Q: The starting design is a nanobody with this sequence: QVQLQESGGGLVQPGGSLRLSCAASGSISGILLMGWYRQPPGKQREWVATIFIYGKIEYADSVKGRFAISRDNAKNTVYLQMNDLKPEDTAVYYCNAVKDMQQSWGQGTQVTVSS

Its target is a calponin-homology (CH) domain-containing protein from Dictyostelia: MSKNTYDPNYNFGLDADLAAKREATYDKSLEDTTRQWVEGIVGEKVEGDFFEGIRNGIYLCKLGNKIKPGSCKSTVSKMPFVLMENINSFLNFCKSLGVATTDLFMTVDLWELQNKNQVIQTLQAVKRITSGSKPAGRTAPSQPTTSTQFCGNCGNKATPGANFCGSCGNKI

This is the structural model for those sequences.
């Protein structure tokens, strides 16, 4: 069975509310579009579930290396820290492309499969930068945003200055 | 920095049980995972079990079904319940935490399984 083991006490209270909100606002159509783009760049299909297939970071490093040869380093291992290092290698490549910190996922967002929307947001940002699309004229902050914002659709904390929620992709 | 203190090691007979504890202190905000490694005599340190910030748990194949990792967030403490212990489980057990993609380690606690 490929299902992950988790601590059943972890989802009490607020954490359970966050998980429910993320699931209710998940955009499967955007996942499918993102998967098609990624597979087109890499030239290999992700087998099975998209997130389970990229979870160890190795496929994402292939994506990075197809975009910029030599940009990512990965290691085949069963050790969770090594697999998180694979993911981090891809995230560092994303940073080197100019992906904004507001669009980056954390290694645990992917490894624990608890914030799939943020992973999609990162991949969409890579797609925008590498496909020659200019940054939307208003995506770069022109002034510091002073308030902490929350997405009205998913309830996740929004990065100041963002036009779209990093977790669900909806307009803020 | 993150400081880690292990306890609960000792001498136990084959088939016995022990529970290890690891208390985290210091700058613990932002720890992404905690877990256990072990170093058998004359061997390199090897991974045993990990619990991640959102509760996902992973085990090395050699301990799956015999060891159980758990966490008490109120105490910032991770536990390793070790059941059906075998002589090959003899090792120094180290607690590990990752924050900012940097590892922190405890001093280790000795577990000896001997008849």
């Amino acid at each position: 069975m490929s299902k992950n083991t988790y601590d059943p006490n972890y989802n009490f209270g607020l954490d359970a509310d966050l998980a429910a909100k993320r699931e209710a606002t998940y955009d499967k159509s955007l996942e499918d579009t993102t998967r098609q783009w990624v597979e087109g760049i890499v030239g290999e299909k992700v087998e099975g579930d998209f997130f389970e297939g990229i979870r160890n970071g190795i496929y994402l490093c292939k994506l990075g290396n197809k975009i910029k040869p030599g940009s990512c380093k990965s290691t085949v291992s069963k050790m969770p820290f090594v697999l998180m290092e694979n993911i981090n290698s891809f995230l560092n490549f994303c940073k080197s492309l100019g992906v904004a910190t507001t669009d980056l996922f954390m290694t645990v967002d992917l490894w624990e499969l608890q914030n799939k929307n943020q992973v999609i947001q990162t991949l969409q940002a890579v797609k925008r930068i590498t496909s020659g699309s200019k940054p939307a004229g208003r995506t770069a902050p022109s002034q510091p945003t002073t308030s902490t914002q929350f997405c009205g659709n998913c309830g996740n904390k929004a990065t100041p200055g963002a036009n779209f929620c990093g977790s669900c992709g909806n307009k803020i | 920095q993150v400081q880690l203190q292990e306890s609960g090691g000792g001498l136990v007979q084959p088939g016995g049980s022990l529970r290890l504890s690891c208390a985290a202190s210091g700058s613990i905000s932002g720890i992404l995972l905690m877990g256990w490694y072990r170093q058998p005599p004359g061997k390199q340190r090897e991974w045993v079990a990990t619990i991640f910030i959102y509760g996902k748990i992973e085990y090395a194949d050699s301990v799956k079904g015999r060891f159980a990792i758990s966490r008490d967030n109120a105490k910032n403490t991770v536990y390793l319940q070790m059941n059906d212990l075998k002589p090959e489980d003899t090792a120094v057990y180290y607690c590990n935490a990752v924050k900012d993609m940097q590892q922190s380690w405890g001093q280790g606690t000795q577990v000896t399984v001997s008849s």

How does the nanobody sit on it?

A: The structures and outcomes here are all model predictions, so experiments might show something different. Numbering runs sequentially along each chain, without an antibody scheme.

In the binder's CDR2, Phe52 rests against the target's Pro80, Met84, Trp111 and Glu112, while binder residues 54 to 56 make backbone hydrogen bonds to that glutamate. CDR1 covers target Met84 and Val108, and CDR3 gathers around target Phe81. From the framework, Tyr37 meets target Met79, Trp47 meets target Pro80, and Asp61 forms a salt bridge with target Lys78. This design begins as the current lead.

Q: What happens with lysine in place of Thr50 and valine in place of Ile51, in the binder's CDR2?

A: The mutant ranks far lower than the current lead and has no reliable pose. Thr50 only grazes target Pro80, and Ile51 makes no lasting contact, so lost contacts explain little. A long, charged lysine may fit poorly there, but the mutations' effects can't be separated.

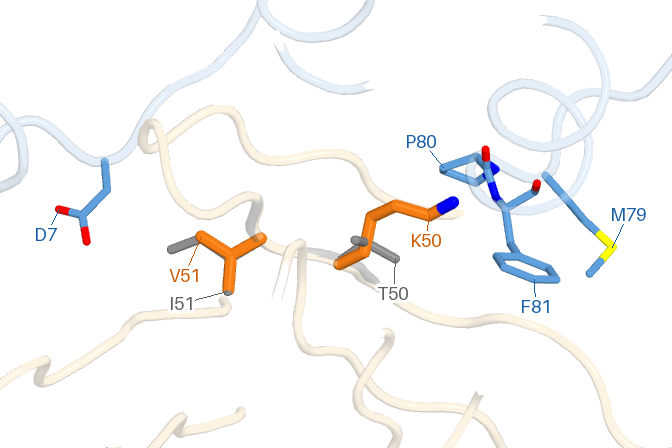
Lysine in place of Thr50 and valine in place of Ile51 are overlaid on the earlier pose, with old side chains gray, new ones orange, and target Met79, Pro80 and Phe81 blue. Only one of the repeated predictions is pictured each time, with dashes for its possible hydrogen bonds; the text counts only contacts that most of the models share.

Q: And tryptophan in place of Tyr54, with methionine in place of Lys56?

A: The modelled interaction gets weaker. Tyr54 lies against target Val108, Glu112 and Gln114, while Lys56 touches target Glu112 and the like-charged Arg55. Methionine would remove that repulsion, but also any attraction to the glutamate, and tryptophan may be too bulky. The mutant's placement is too uncertain to tell.

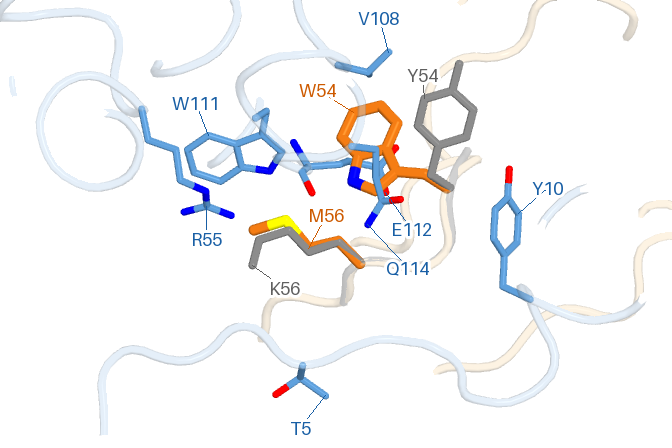
Tryptophan in place of Tyr54 and methionine in place of Lys56 appear on the earlier pose, with target Arg55, Val108 and Glu112.

Q: What about valine in place of both Tyr54 and Ile57?

A: That scores below the current lead, with no dependable pose. Ile57 has no stable partner on the target, so one plausible cost is that a short valine cannot span the surface Tyr54 covers.

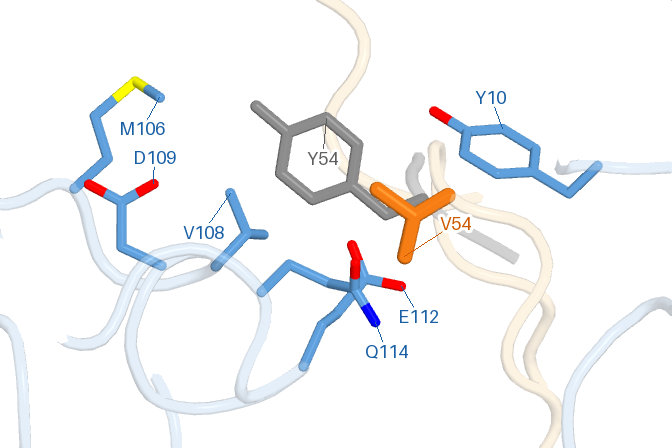
Valine in place of Tyr54 is laid onto the earlier pose, with target Val108, Glu112 and Gln114.

Q: How does aspartate in place of Leu33 in CDR1 fare, alongside phenylalanine in place of Ile53 in CDR2?

A: The modelled interaction gets much weaker. Leu33 leans on target Met84 and Ile53 on target Val108, both hydrophobic pairings. The new contacts are unresolved, but burying a charge beside methionine could be costly, and an aromatic ring could crowd the valine.

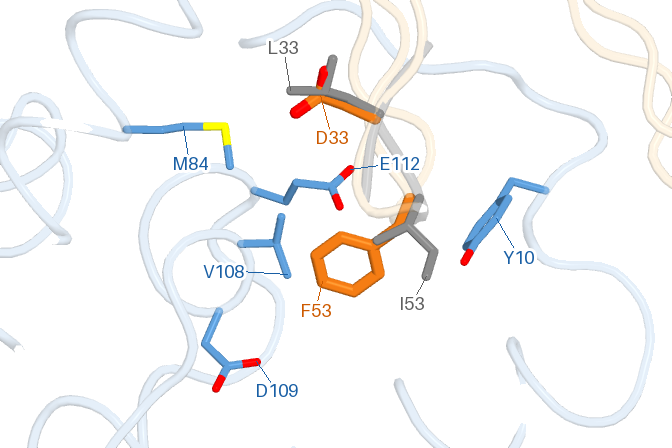
Aspartate in place of Leu33 and phenylalanine in place of Ile53 appear on the earlier pose, with target Met84 and Val108.

Q: In CDR3, what does valine in place of Gln103 do?

A: It ranks far lower, and this mutation alone is responsible. Gln103 lies against target Phe81. No trustworthy pose emerges with valine, which is more hydrophobic but may be too short to reach the ring, or may alter the loop through its branching.

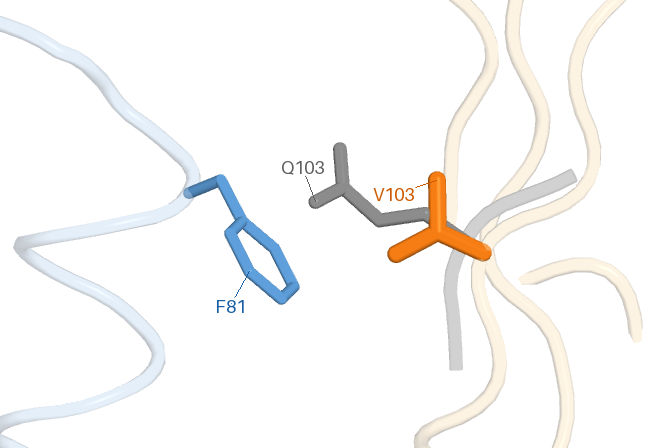
Valine in place of Gln103 is overlaid on the earlier pose, with target Phe81.

Q: Suppose CDR2 has leucine in place of Phe52 and arginine in place of Ile57?

A: This mutant scores below the current lead, and its contacts are uncertain. Leucine stays hydrophobic but probably cannot match the flat ring spanning target Pro80, Met84 and Trp111. The added charge at binder position 57 may also contribute.

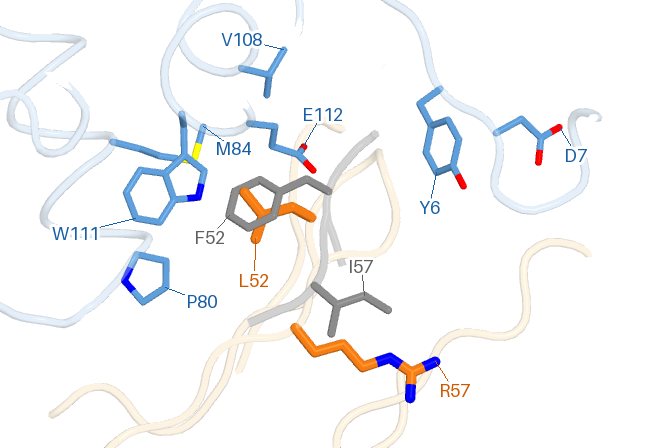
Leucine in place of Phe52 and arginine in place of Ile57 are shown with target Asp7, Pro80, Met84 and Trp111.

Q: And valine in place of Ile51, with isoleucine in place of Phe52?

A: The pair ranks lower, without a settled pose. Ile51 has no consistent target contact, so losing the Phe52 ring is the likelier cause, though valine could change how the loop is supported.

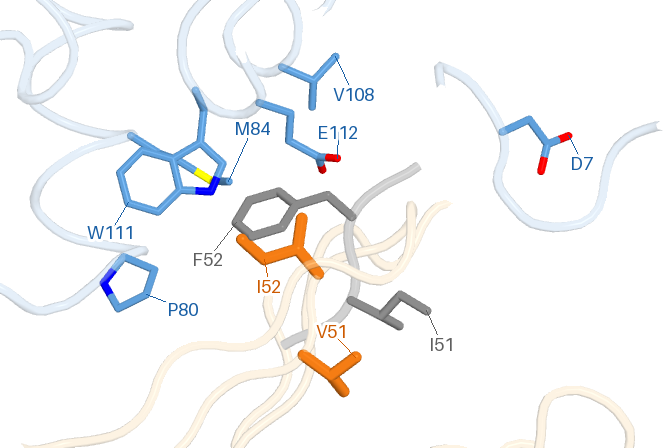
Valine in place of Ile51 and isoleucine in place of Phe52 are shown with target Pro80, Met84 and Trp111.

Q: What about just asparagine in place of Phe52?

A: The modelled interaction gets weaker, which shows that Phe52 itself matters. The new contacts can't be assigned, but a small polar amide seems a poor match for the target's patch of proline, methionine and tryptophan.

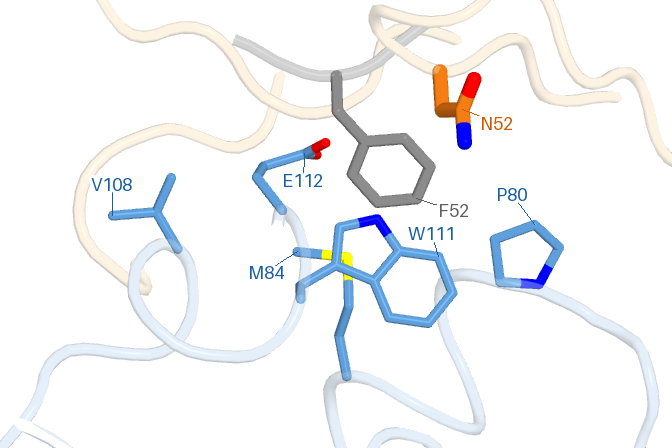
Asparagine in place of Phe52 is shown with target Pro80, Met84, Trp111 and Glu112.

Q: What comes of tyrosine in place of Leu32 in CDR1, plus leucine in place of Ile57?

A: It scores below the current lead and cannot be placed with confidence. Leu32 fits against target Met84 and Val108, where a larger ring with a polar tip may sit badly. The share due to Leu57 is unknown.

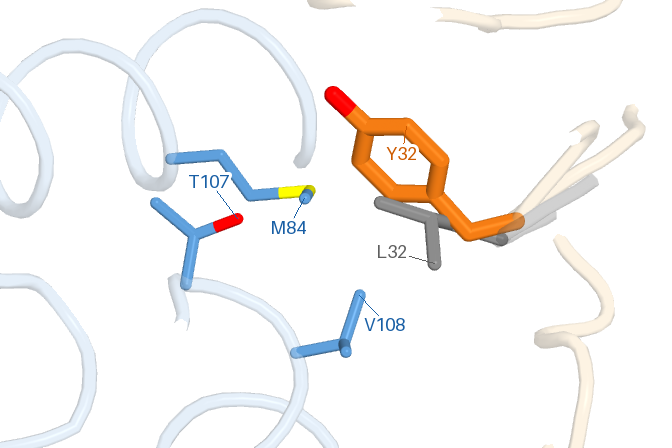
Tyrosine in place of Leu32 is shown with target Met84, Thr107 and Val108.

Q: How about tryptophan in place of Tyr54, with histidine in place of Gly55?

A: That ranks far lower, with no clear pose. Both original residues make backbone hydrogen bonds to target Glu112. Glycine permits backbone shapes that other residues resist, so histidine may distort this turn. The drop exceeds that of the earlier Trp54 mutant, which fits the idea without proving it.

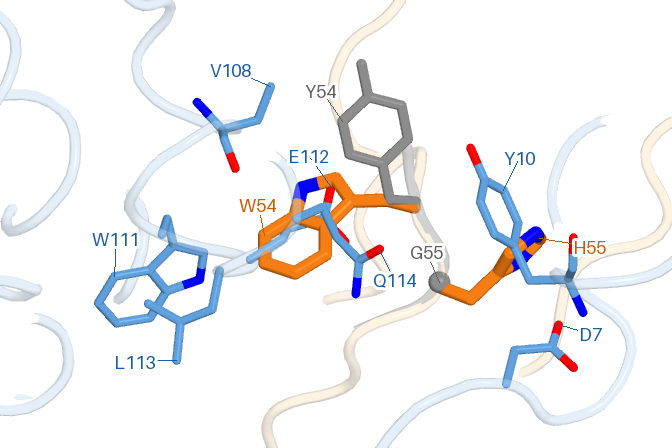
Tryptophan in place of Tyr54 and histidine in place of Gly55 appear on the earlier pose, with target Glu112, Leu113 and Gln114.

Q: And lysine in place of Phe52, with isoleucine in place of Gly55?

A: The modelled interaction gets much weaker, and the binder's position is unclear. Lysine brings charge to a largely hydrophobic contact, while isoleucine adds bulk to the turn beside target Glu112. Either could be harmful.

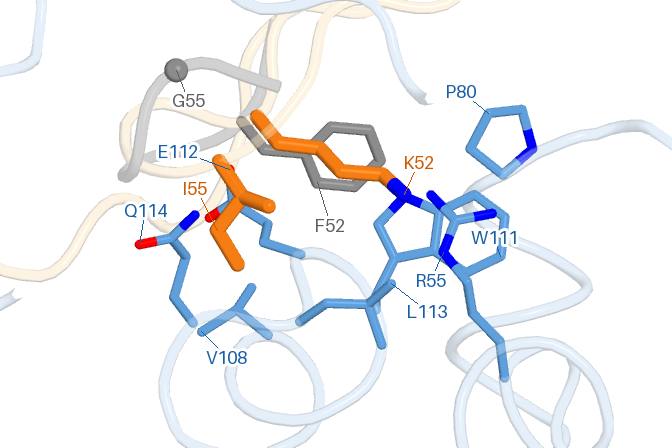
Lysine in place of Phe52 and isoleucine in place of Gly55 appear on the earlier pose, with target Pro80, Trp111 and Glu112.

Q: What happens with isoleucine in place of Leu32 and arginine in place of Tyr54?

A: This mutant ranks higher and becomes the current lead, carrying both mutations forward. Arg54 gives up tyrosine's packing on target Val108, keeps the contacts with Glu112 and Gln114, and forms a salt bridge with target Asp109, despite the target's positive Arg22 nearby. Ile32 loses target Met84 and only brushes Thr107 and Val108. The pose shifts, and binder Tyr37 leaves target Met79. The salt bridge may outweigh these losses, though neither mutation is tested alone.

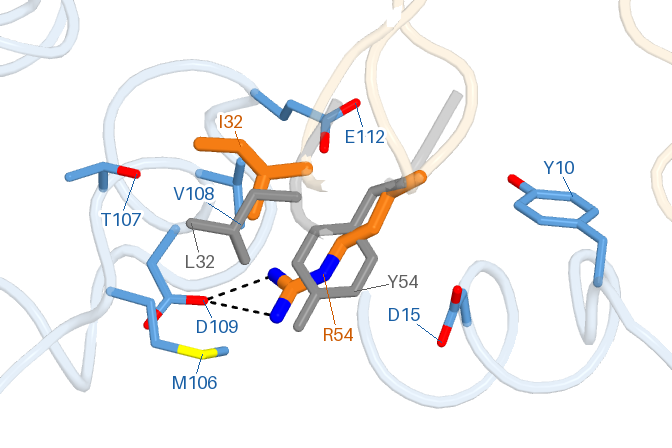
Isoleucine in place of Leu32 and arginine in place of Tyr54 are shown with target Thr107, Val108, Asp109 and Glu112.

Q: On that design, what about tyrosine in place of Thr50 and isoleucine in place of Phe52?

A: It scores below the current lead, with no reliable pose. Thr50 now rests on target Pro80, as Phe52 does. A ring at binder position 50 apparently fails to make up for the one removed at 52, and might crowd the proline.

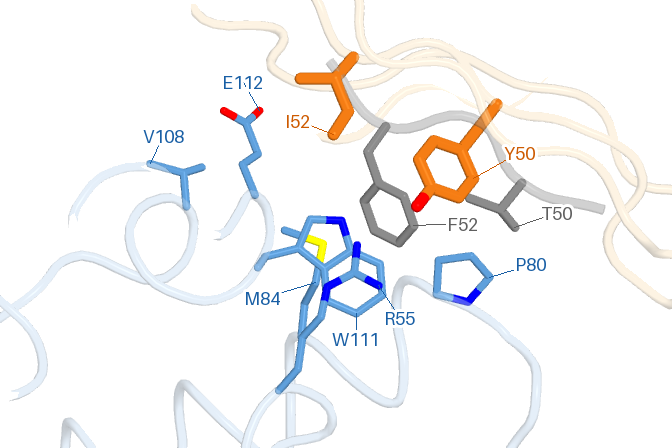
Tyrosine in place of Thr50 and isoleucine in place of Phe52 are shown with target Pro80, Met84 and Trp111.

Q: What does leucine in place of Ile53 do?

A: The modelled interaction gets much stronger, making this the current lead. Ile53 only skims target Val108 and Glu112, whereas Leu53 settles against Val108. The pose shifts, and binder Glu58 loses its salt bridge with target Arg55. The two side chains are the same size, so the gain probably comes from shape: leucine branches farther from the backbone.

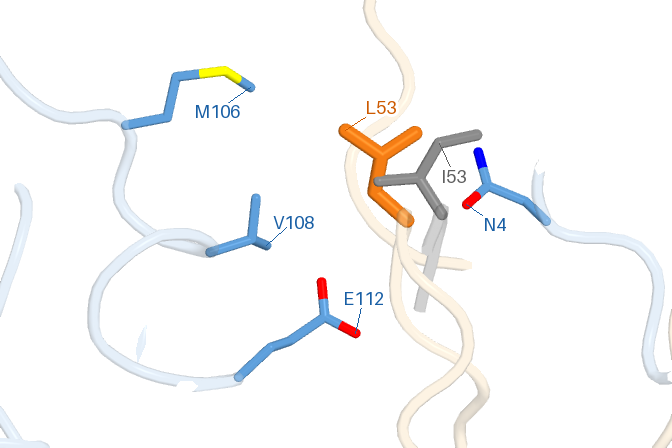
Leucine in place of Ile53 is shown with target Met106, Val108 and Glu112.

Q: And valine in place of Ile32, with methionine in place of Leu53?

A: That ranks far lower and has no dependable pose. In the current lead, Ile32 touches target Met84 and Leu53 touches target Val108. Both replacements are hydrophobic, so fit is the likely problem: valine is shorter, and methionine is unbranched and more flexible.

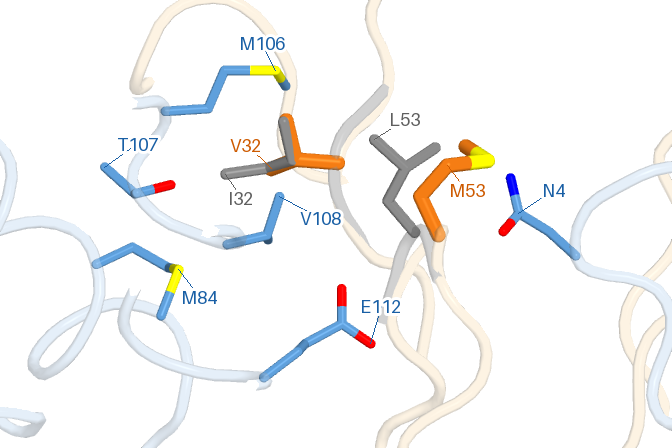
Valine in place of Ile32 and methionine in place of Leu53 appear on the earlier pose, with target Met84 and Val108.

Q: What about tyrosine in place of Arg54, with arginine in place of Gln102 in CDR3?

A: The mutant scores above the current lead and replaces it. Tyr54 trades the salt bridge with target Asp109 for a hydrogen bond, packs against target Val108, Asp109, Glu112 and Gln114, and keeps the backbone bond to Glu112. As the pose shifts, binder Ile32 gains contact with target Val108, binder Leu33 meets target Met84, and binder Leu53 adds a backbone hydrogen bond to target Glu112. Arg102, like the glutamine before it, only grazes target Phe81. The contacts point toward tyrosine, but arginine's contribution can't be excluded.

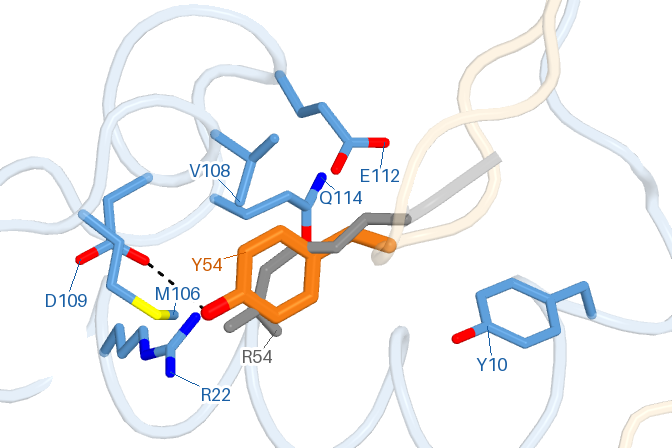
Tyrosine in place of Arg54 is shown with target Val108, Asp109, Glu112 and Gln114.

Q: Which design is best overall?

A: That one, which ranks far higher than the start and has a confidently predicted interface. It carries isoleucine in place of Leu32, leucine in place of Ile53 and arginine in place of Gln102, with Tyr54 restored. Its sequence is: QVQLQESGGGLVQPGGSLRLSCAASGSISGIILMGWYRQPPGKQREWVATIFLYGKIEYADSVKGRFAISRDNAKNTVYLQMNDLKPEDTAVYYCNAVKDMRQSWGQGTQVTVSS

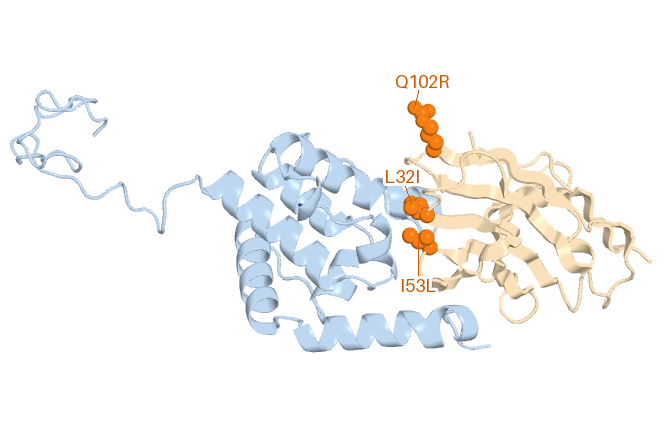
The whole final complex shows the target in pale blue and the binder in pale orange, with side chains that differ from the start as orange spheres.

Q: So what does this target want from a binder?

A: The predictions favor closely fitted hydrophobic side chains over target Pro80, Met84, Val108 and Trp111. On the binder, that means phenylalanine at 52, leucine at 53 and branched aliphatic residues at 32 and 33. They also favor a CDR2 backbone, including Gly55, that hydrogen-bonds to target Glu112, and a side chain at 54 that reaches target Asp109, as tyrosine and arginine can. Binder Val98, Met101 and Gln103 cover target Phe81, while binder Tyr37, Trp47, Thr50 and Asp61 hold the target's stretch from Lys78 to Pro80.

The clearest things to avoid in the binder are losing the ring at 52 and putting valine at 103. Paired mutations also argue, less firmly, against bulk at 32, 50 or 55, charge at 33, tryptophan or valine at 54, and phenylalanine or methionine at 53.